Interviewer: The target is a Cyanovirin-N domain-containing protein from Diaporthales.

Target sequence: MQVSSIITAITLALSGTTLATDGFLDSCSNFTLTDLNGVRGRSPILTATCKLNETTMWSELNLNNCLGWSAIDCSFIFPPSGGFTDSVTGCNNTFYGGDEHFGENFGCYGPCTDSNPDEYYDVFTLNSIIGNTDGSLSC

Starting minibinder: QLILEYKDENDLDDLRFRFKKSDKEAQKLFKKAMPALQQYRQQPPEAYPQFFEQMRQQGVDVRQRQ

This is the structural model for those sequences.
Amino acid sequence: MQVSSIITAITLALSGTTLATDGFLDSCSNFTLTDLNGVRGRSPILTATCKLNETTMWSELNLNNCLGWSAIDCSFIFPPSGGFTDSVTGCNNTFYGGDEHFGENFGCYGPCTDSNPDEYYDVFTLNSIIGNTDGSLSC
Amino acid sequence: QLILEYKDENDLDDLRFRFKKSDKEAQKLFKKAMPALQQYRQQPPEAYPQFFEQMRQQGVDVRQRQ
């Protein structure tokens, strides 16, 4: 059933760190996240220094390209459909445990059709969708 | 009401917390839940049911998501 010789060749090509689209906390550090005060229309920019072989590279990632917001689901959505920053306010990065947990809990208040005008706070785990692709943050 | 959604009961790194902006008690529960979550993340998965039960006993709406 599992023809190991064929699957092994394909699997090895797909298992490298260059194919990772999640788990950026494993190989990145020195994080910053800007524009967290929730001004509509401004996008939070995540920056980090990420490993590439024996060196490191600095990069930026616009979180509005990674997540959207659904007022029907009252929550973030992934993959995005038009982003989230025009919808939400009060974004914050909620951690326990310091820098090694940075990006673990990204939360904002956004609209919710069923509770309008009351909004929902929703938390998204950035490490589940952001990775290190050849030294660059990517989602 | 604080809502806690999990996808896999053995994966405490992929949880989502949600609550209404006006619900200050849910916000307080969320802030208390974070240190507890971090402690249970450092334990083997056999301890995870205790975390979810603790959340339910505190009034958290624990749900599995797709």
């Amino acid at each position: 059933m599992q023809v190991s010789s064929i699957i092994t060749a394909i699997t090895l090509a797909l298992s490298g760190t260059t194919l990772a689209t999640d788990g950026f906390l494993d190989s990145c550090s020195n994080f910053t996240l800007t524009d967290l005060n929730g001004v509509r229309g401004r996008s939070p920019i995540l920056t980090a220094t990420c490993k590439l072989n024996e060196t490191t590279m600095w990069s930026e990632l616009n979180l509005n390209n990674c997540l959207g917001w659904s007022a029907i689901d009252c929550s973030f959505i992934f993959p995005p459909s038009g982003g989230f920053t025009d919808s939400v306010t009060g974004c914050n990065n909620t951690f326990y445990g310091g820098d090694e947990h940075f990006g673990e809990n990204f939360g904002c208040y956004g609209p919710c059709t069923d509770s309008n005008p009351d909004e929902y706070y929703d938390v998204f785990t950035l490490n589940s969708i952001i990775g290190n692709t050849d030294g660059s943050l990517s989602c | 009401q604080l809502i806690l959604e999990y996808k896999d009961e053995n994966d405490l790194d992929d949880l989502r917390f949600r609550f209404k902006k006006s619900d200050k008690e849910a916000q307080k529960l969320f802030k208390k839940a974070m240190p507890a979550l971090q402690q249970y993340r450092q334990q083997p998965p056999e301890a995870y049911p205790q975390f979810f039960e603790q959340m339910r006993q505190q009034g958290v709406d624990v749900r599995q998501r797709q």

All structures and binding outcomes here come from computation, not measurement.

The first step makes D13E, R16E and K21T in the binder. What do the old residues touch, and what happens?

Designer: Loop residue D13 lies near target E104. R16, on the second strand, salt-bridges target D122 and contacts F76 and F124, while loop residue K21 salt-bridges target E119 and touches Y109. The variant ranks far lower, with no reliable pose. Losing both salt bridges is a plausible cause.

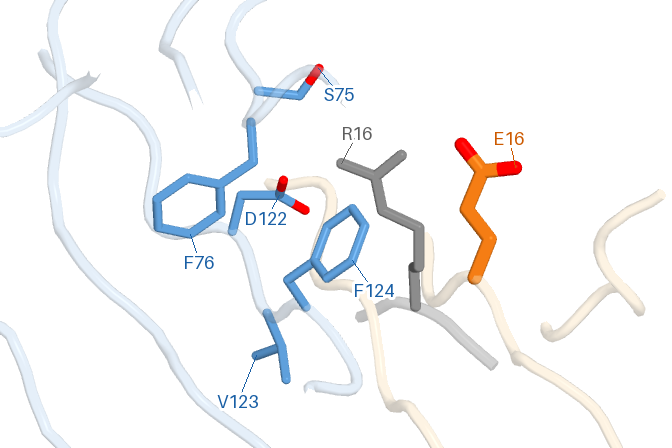
Binder edit R16E near target F76, D122 and F124, with the old side chain gray, the new one orange and target residues blue. Dashes in these pictures mark polar contacts in a single prediction; the discussion ignores those that don't recur across predictions.

Interviewer: What about I3V, R18W and S22F?

Designer: On the strands, I3 grazes target Y120 and R18 rests against target D122. Loop residue S22 hydrogen-bonds to target D118. The predicted effect is strongly negative. No dependable pose emerges, perhaps because bulky rings suit these acidic partners poorly.

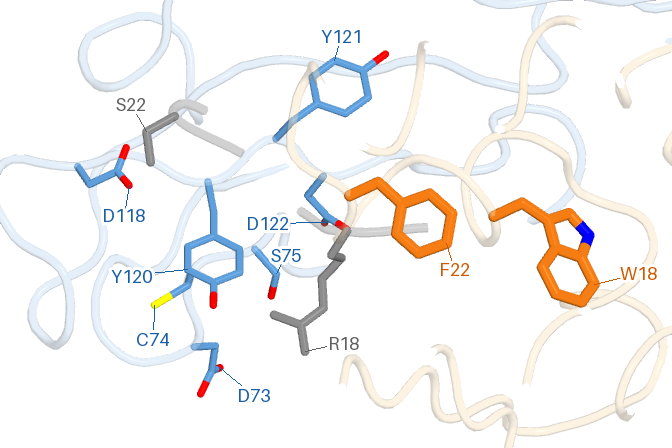
R18W and S22F near target D118, Y120 and D122.

Interviewer: And Q38E, on the first helix?

Designer: Q38 leans on target H101. The ranking is about level, so the parent stays. Glutamate keeps that contact and adds a hydrogen bond to it, apparently worth little.

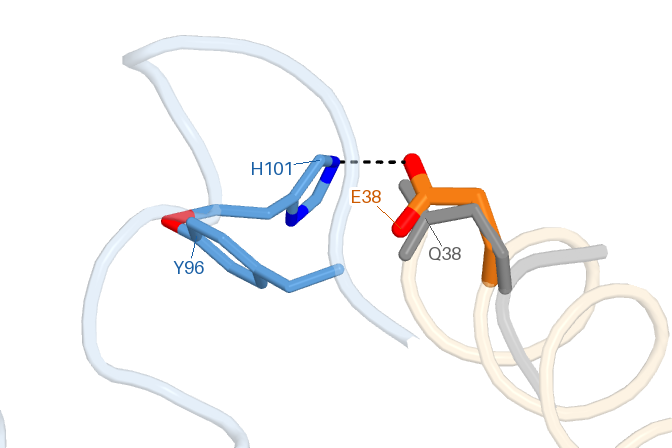
Q38E beside target Y96 and H101.

Interviewer: What does D13Y do?

Designer: D13 puts a negative charge near target E104. The score is essentially unchanged. Tyrosine removes the charge but only brushes target E104, T125 and S128, suggesting the repulsion costs little.

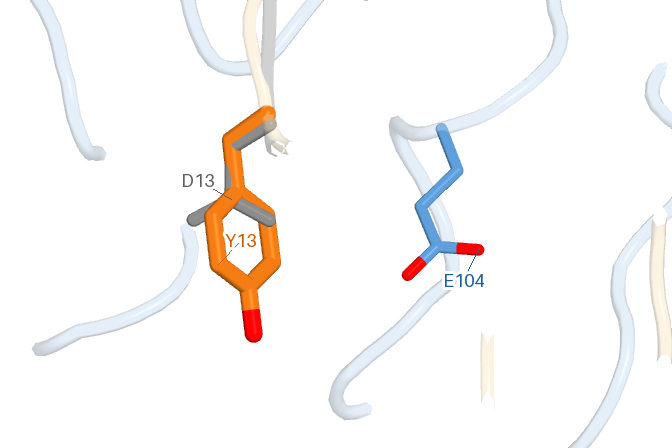
D13Y beside target E104.

Interviewer: How do F17K and M34L fare?

Designer: Strand residue F17 meets target V123 through its side chain and a backbone hydrogen bond. Helix residue M34 skims target T94, Y96 and N105. The modelled interface deteriorates sharply, leaving no trustworthy placement. A charge beside nonpolar valine may be costly, though M34L could contribute.

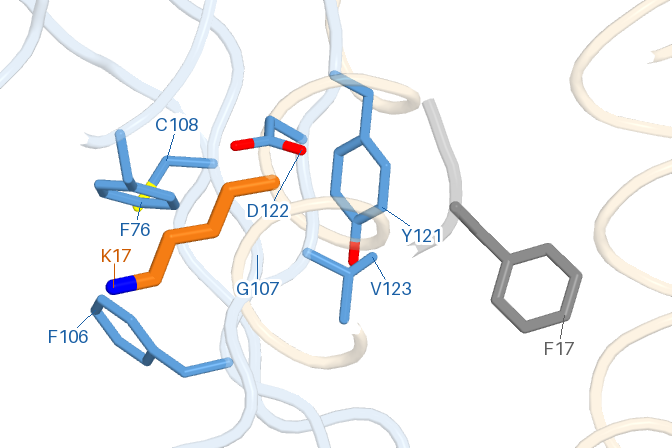
F17K near target F76, Y121 and V123.

Interviewer: And F19Q, along the same strand?

Designer: F19 lies against target Y121, and their backbones pair. The variant is inferior by the score, and its pose is uncertain. Glutamine could offer the same backbone bond, so the missing ring probably matters.

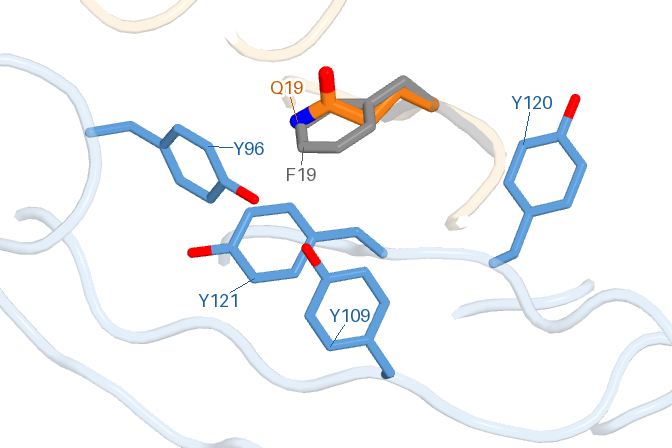
F19Q near target Y109 and Y121.

Interviewer: What comes of D13H with K20G?

Designer: D13 neighbors target E104, and strand residue K20 lies along target Y120. This pair ranks much lower, without a settled pose. Glycine removes a side chain and may loosen the strand, but its effect isn't isolated.

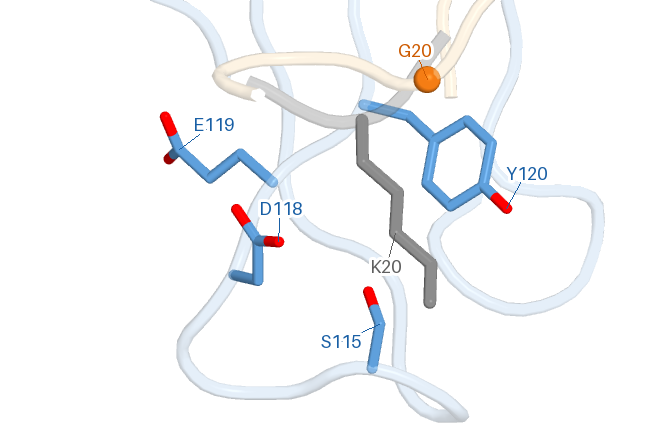
K20G near target E119 and Y120.

Interviewer: Suppose R16Y, F17K and Q38W come together.

Designer: R16 bridges to target D122, F17 pairs with target V123, and Q38 touches target H101. The result is far inferior by the score, with no credible placement. The lost salt bridge and the charge at binder position 17 are both suspects.

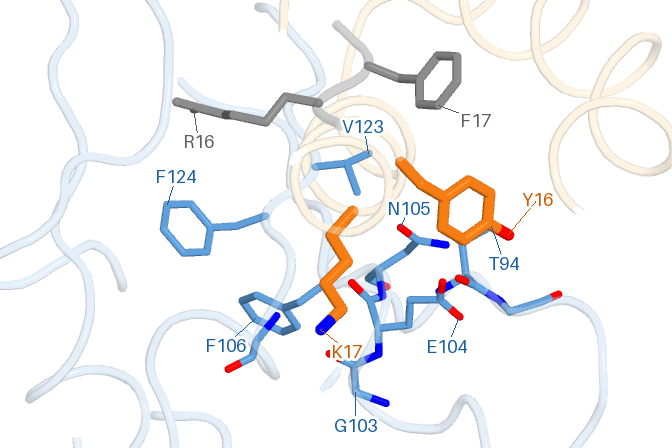
R16Y and F17K with target V123 and F124.

Interviewer: And R16G with F17D?

Designer: The old pair contacts target F76 and the strand from D122 to F124. The predicted effect is heavily negative, and the pose is unresolved. Removing arginine while adding an acid probably suits this already acidic region poorly.

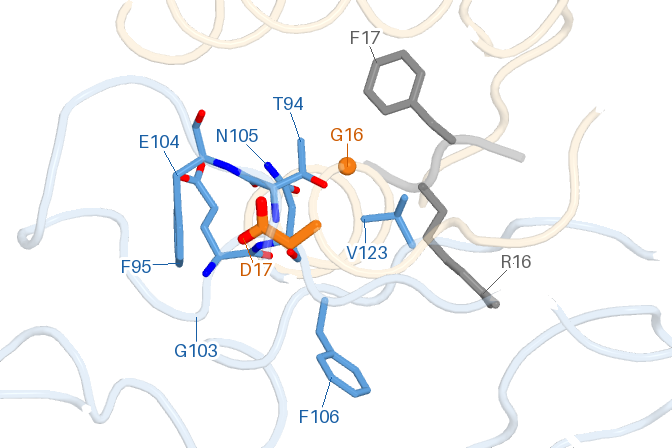
R16G and F17D with target E104, F106 and V123.

Interviewer: What about F17L?

Designer: F17 has both backbone and side-chain contact with target V123. The modelled interface improves, and this becomes the parent. Leucine keeps the backbone bond but loses the packing, so the contacts don't explain the gain. A smaller nonpolar residue may simply fit more easily.

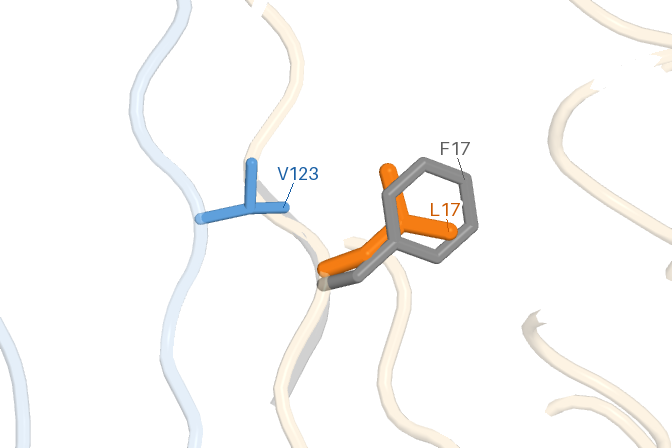
F17L beside target V123.

Interviewer: How does that parent respond to R18K with Q38E?

Designer: Here R18 touches target Y120 and D122, and Q38 touches target Y96. The pair ranks higher, and both edits carry forward. K18 keeps its neighbors and hydrogen-bonds to the backbone of target D73. E38 bonds to target N105 despite nearby E104, and binder R41 gains a hydrogen bond to target T125. Q38E's earlier neutrality hints that lysine matters more, but that was on another parent.

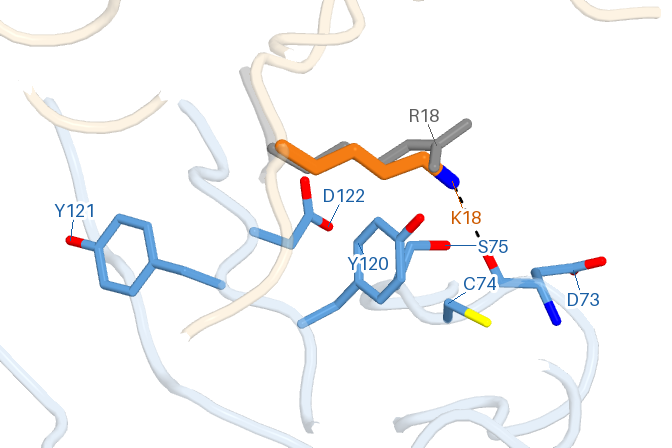
R18K near target D73, Y120 and D122.

Interviewer: What follows from K21F, S22H and K31S?

Designer: K21 salt-bridges target E119, S22 hydrogen-bonds to target D118, and helix residue K31 just reaches target Y96. The variant ranks far lower and has no convincing pose. Disrupting the loop's polar contacts could explain it, as could losing K31.

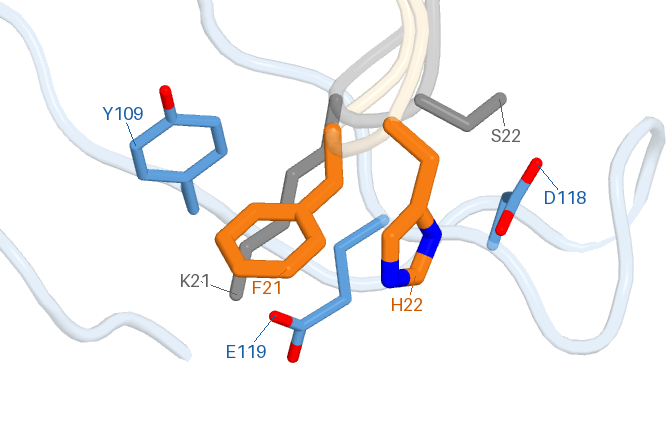
K21F and S22H near target Y109, D118 and E119.

Interviewer: And K31F alone?

Designer: K31 has only that glancing contact with target Y96. The modelled interface deteriorates severely, and the binder's placement is uncertain. So faint a contact doesn't explain the loss.

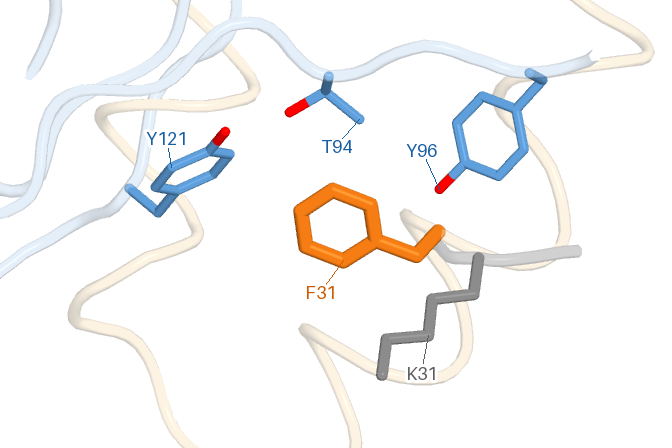
K31F near target T94, Y96 and Y121.

Interviewer: What about E25K and R41K, both on the first helix?

Designer: E25 has no consistent partner, while R41 salt-bridges target E104 and hydrogen-bonds to T125. The predicted effect is neutral, so neither is kept. K41 only grazes those partners, while binder R16 gains packing against target F76, possibly compensating.

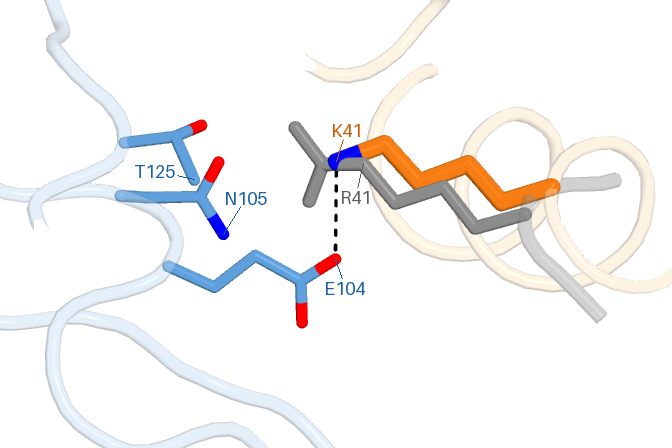
R41K near target E104 and T125.

Interviewer: And D14R, in the loop?

Designer: D14 makes no lasting target contact. The ranking hardly moves, and the parent stays. Arginine salt-bridges target D22 and rests against S128, so new contacts need not bring a predicted gain.

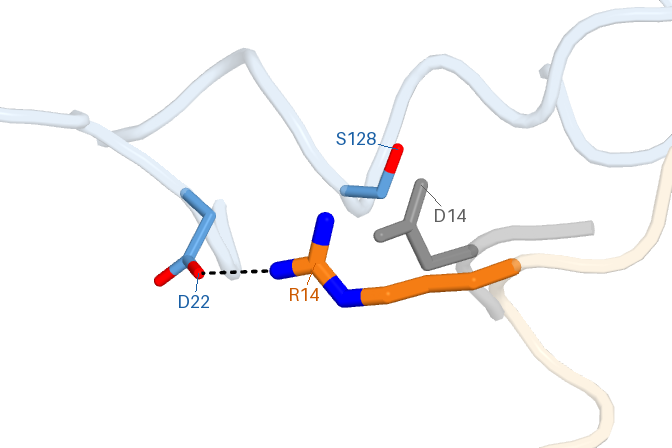
D14R beside target D22 and S128.

Interviewer: How about R16F, K21L and E38F?

Designer: The old residues bond to target D122, E119 and N105, respectively. This variant is much inferior by the score, with no reliable pose. Nonpolar side chains cannot replace those salt bridges and hydrogen bonds, which is the likely reason.

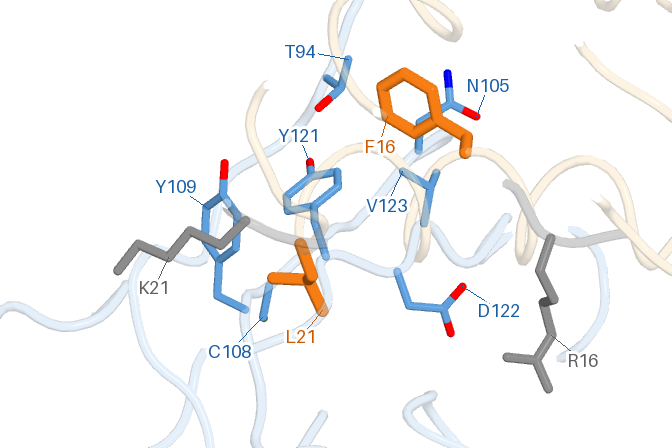
K21L and R16F with target Y109, Y121 and D122.

Interviewer: What happens with D14R, L37K and R41K?

Designer: Neither D14 nor helix residue L37 has a steady partner, while R41 engages target E104 and T125. The predicted effect is positive, and all three are kept. R14 salt-bridges target D22 and hydrogen-bonds to the backbone of S128. K37 bonds to target N105, and K41 bridges to target E104. Binder R16 also gains a bond to target V123's backbone, and binder M34 settles against target T94. D14R and R41K each appeared in neutral steps, so either L37K or the combination may be responsible.

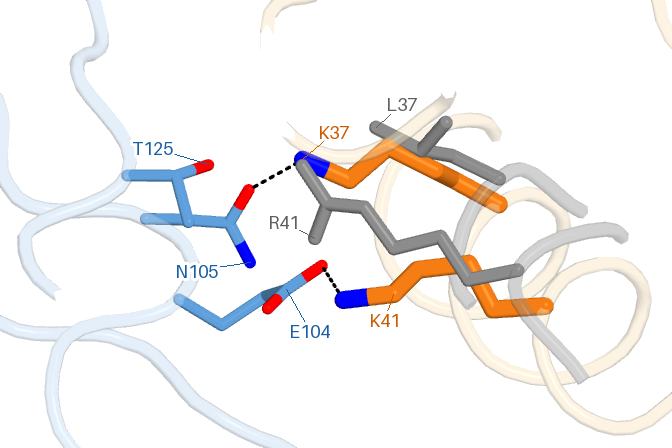
R41K and L37K near target E104, N105 and T125.

Interviewer: Which design ranks highest overall?

Designer: That one, far above the start and with a confidently predicted interface. It carries D14R, F17L, R18K, L37K, Q38E and R41K.

Final sequence: QLILEYKDENDLDRLRLKFKKSDKEAQKLFKKAMPAKEQYKQQPPEAYPQFFEQMRQQGVDVRQRQ

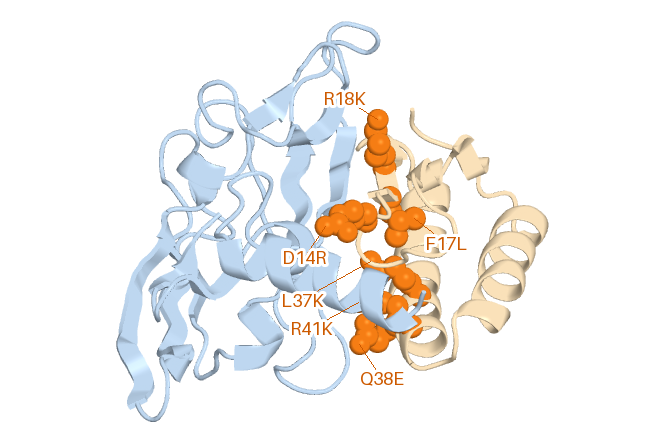
The whole final complex, with the target pale blue, the binder pale orange and side chains that differ from the start as orange spheres.

Interviewer: What does this target want from a binder?

Designer: The predictions favor backbone pairing of binder positions 17, 19 and 21 with target V123, Y121 and E119. Leucine is preferred over phenylalanine at 17, and phenylalanine over glutamine at 19. Binder F30 and M34 add nonpolar packing from the helix.

Around that core, they favor positive side chains facing acids: binder R14 at target D22, binder R16 and K18 by target D122, binder K21 at target E119, and binder K41 at target E104. Binder S22 and K37 supply hydrogen bonds to target D118 and N105. Most of these preferences rest on contacts and combined edits, so they are less certain individually.

The predictions argue against phenylalanine at binder position 31. More tentatively, they disfavor a charge at 17, glycine at 20, bulky rings at 18 or 22, and giving up the positive charges at 16 and 21.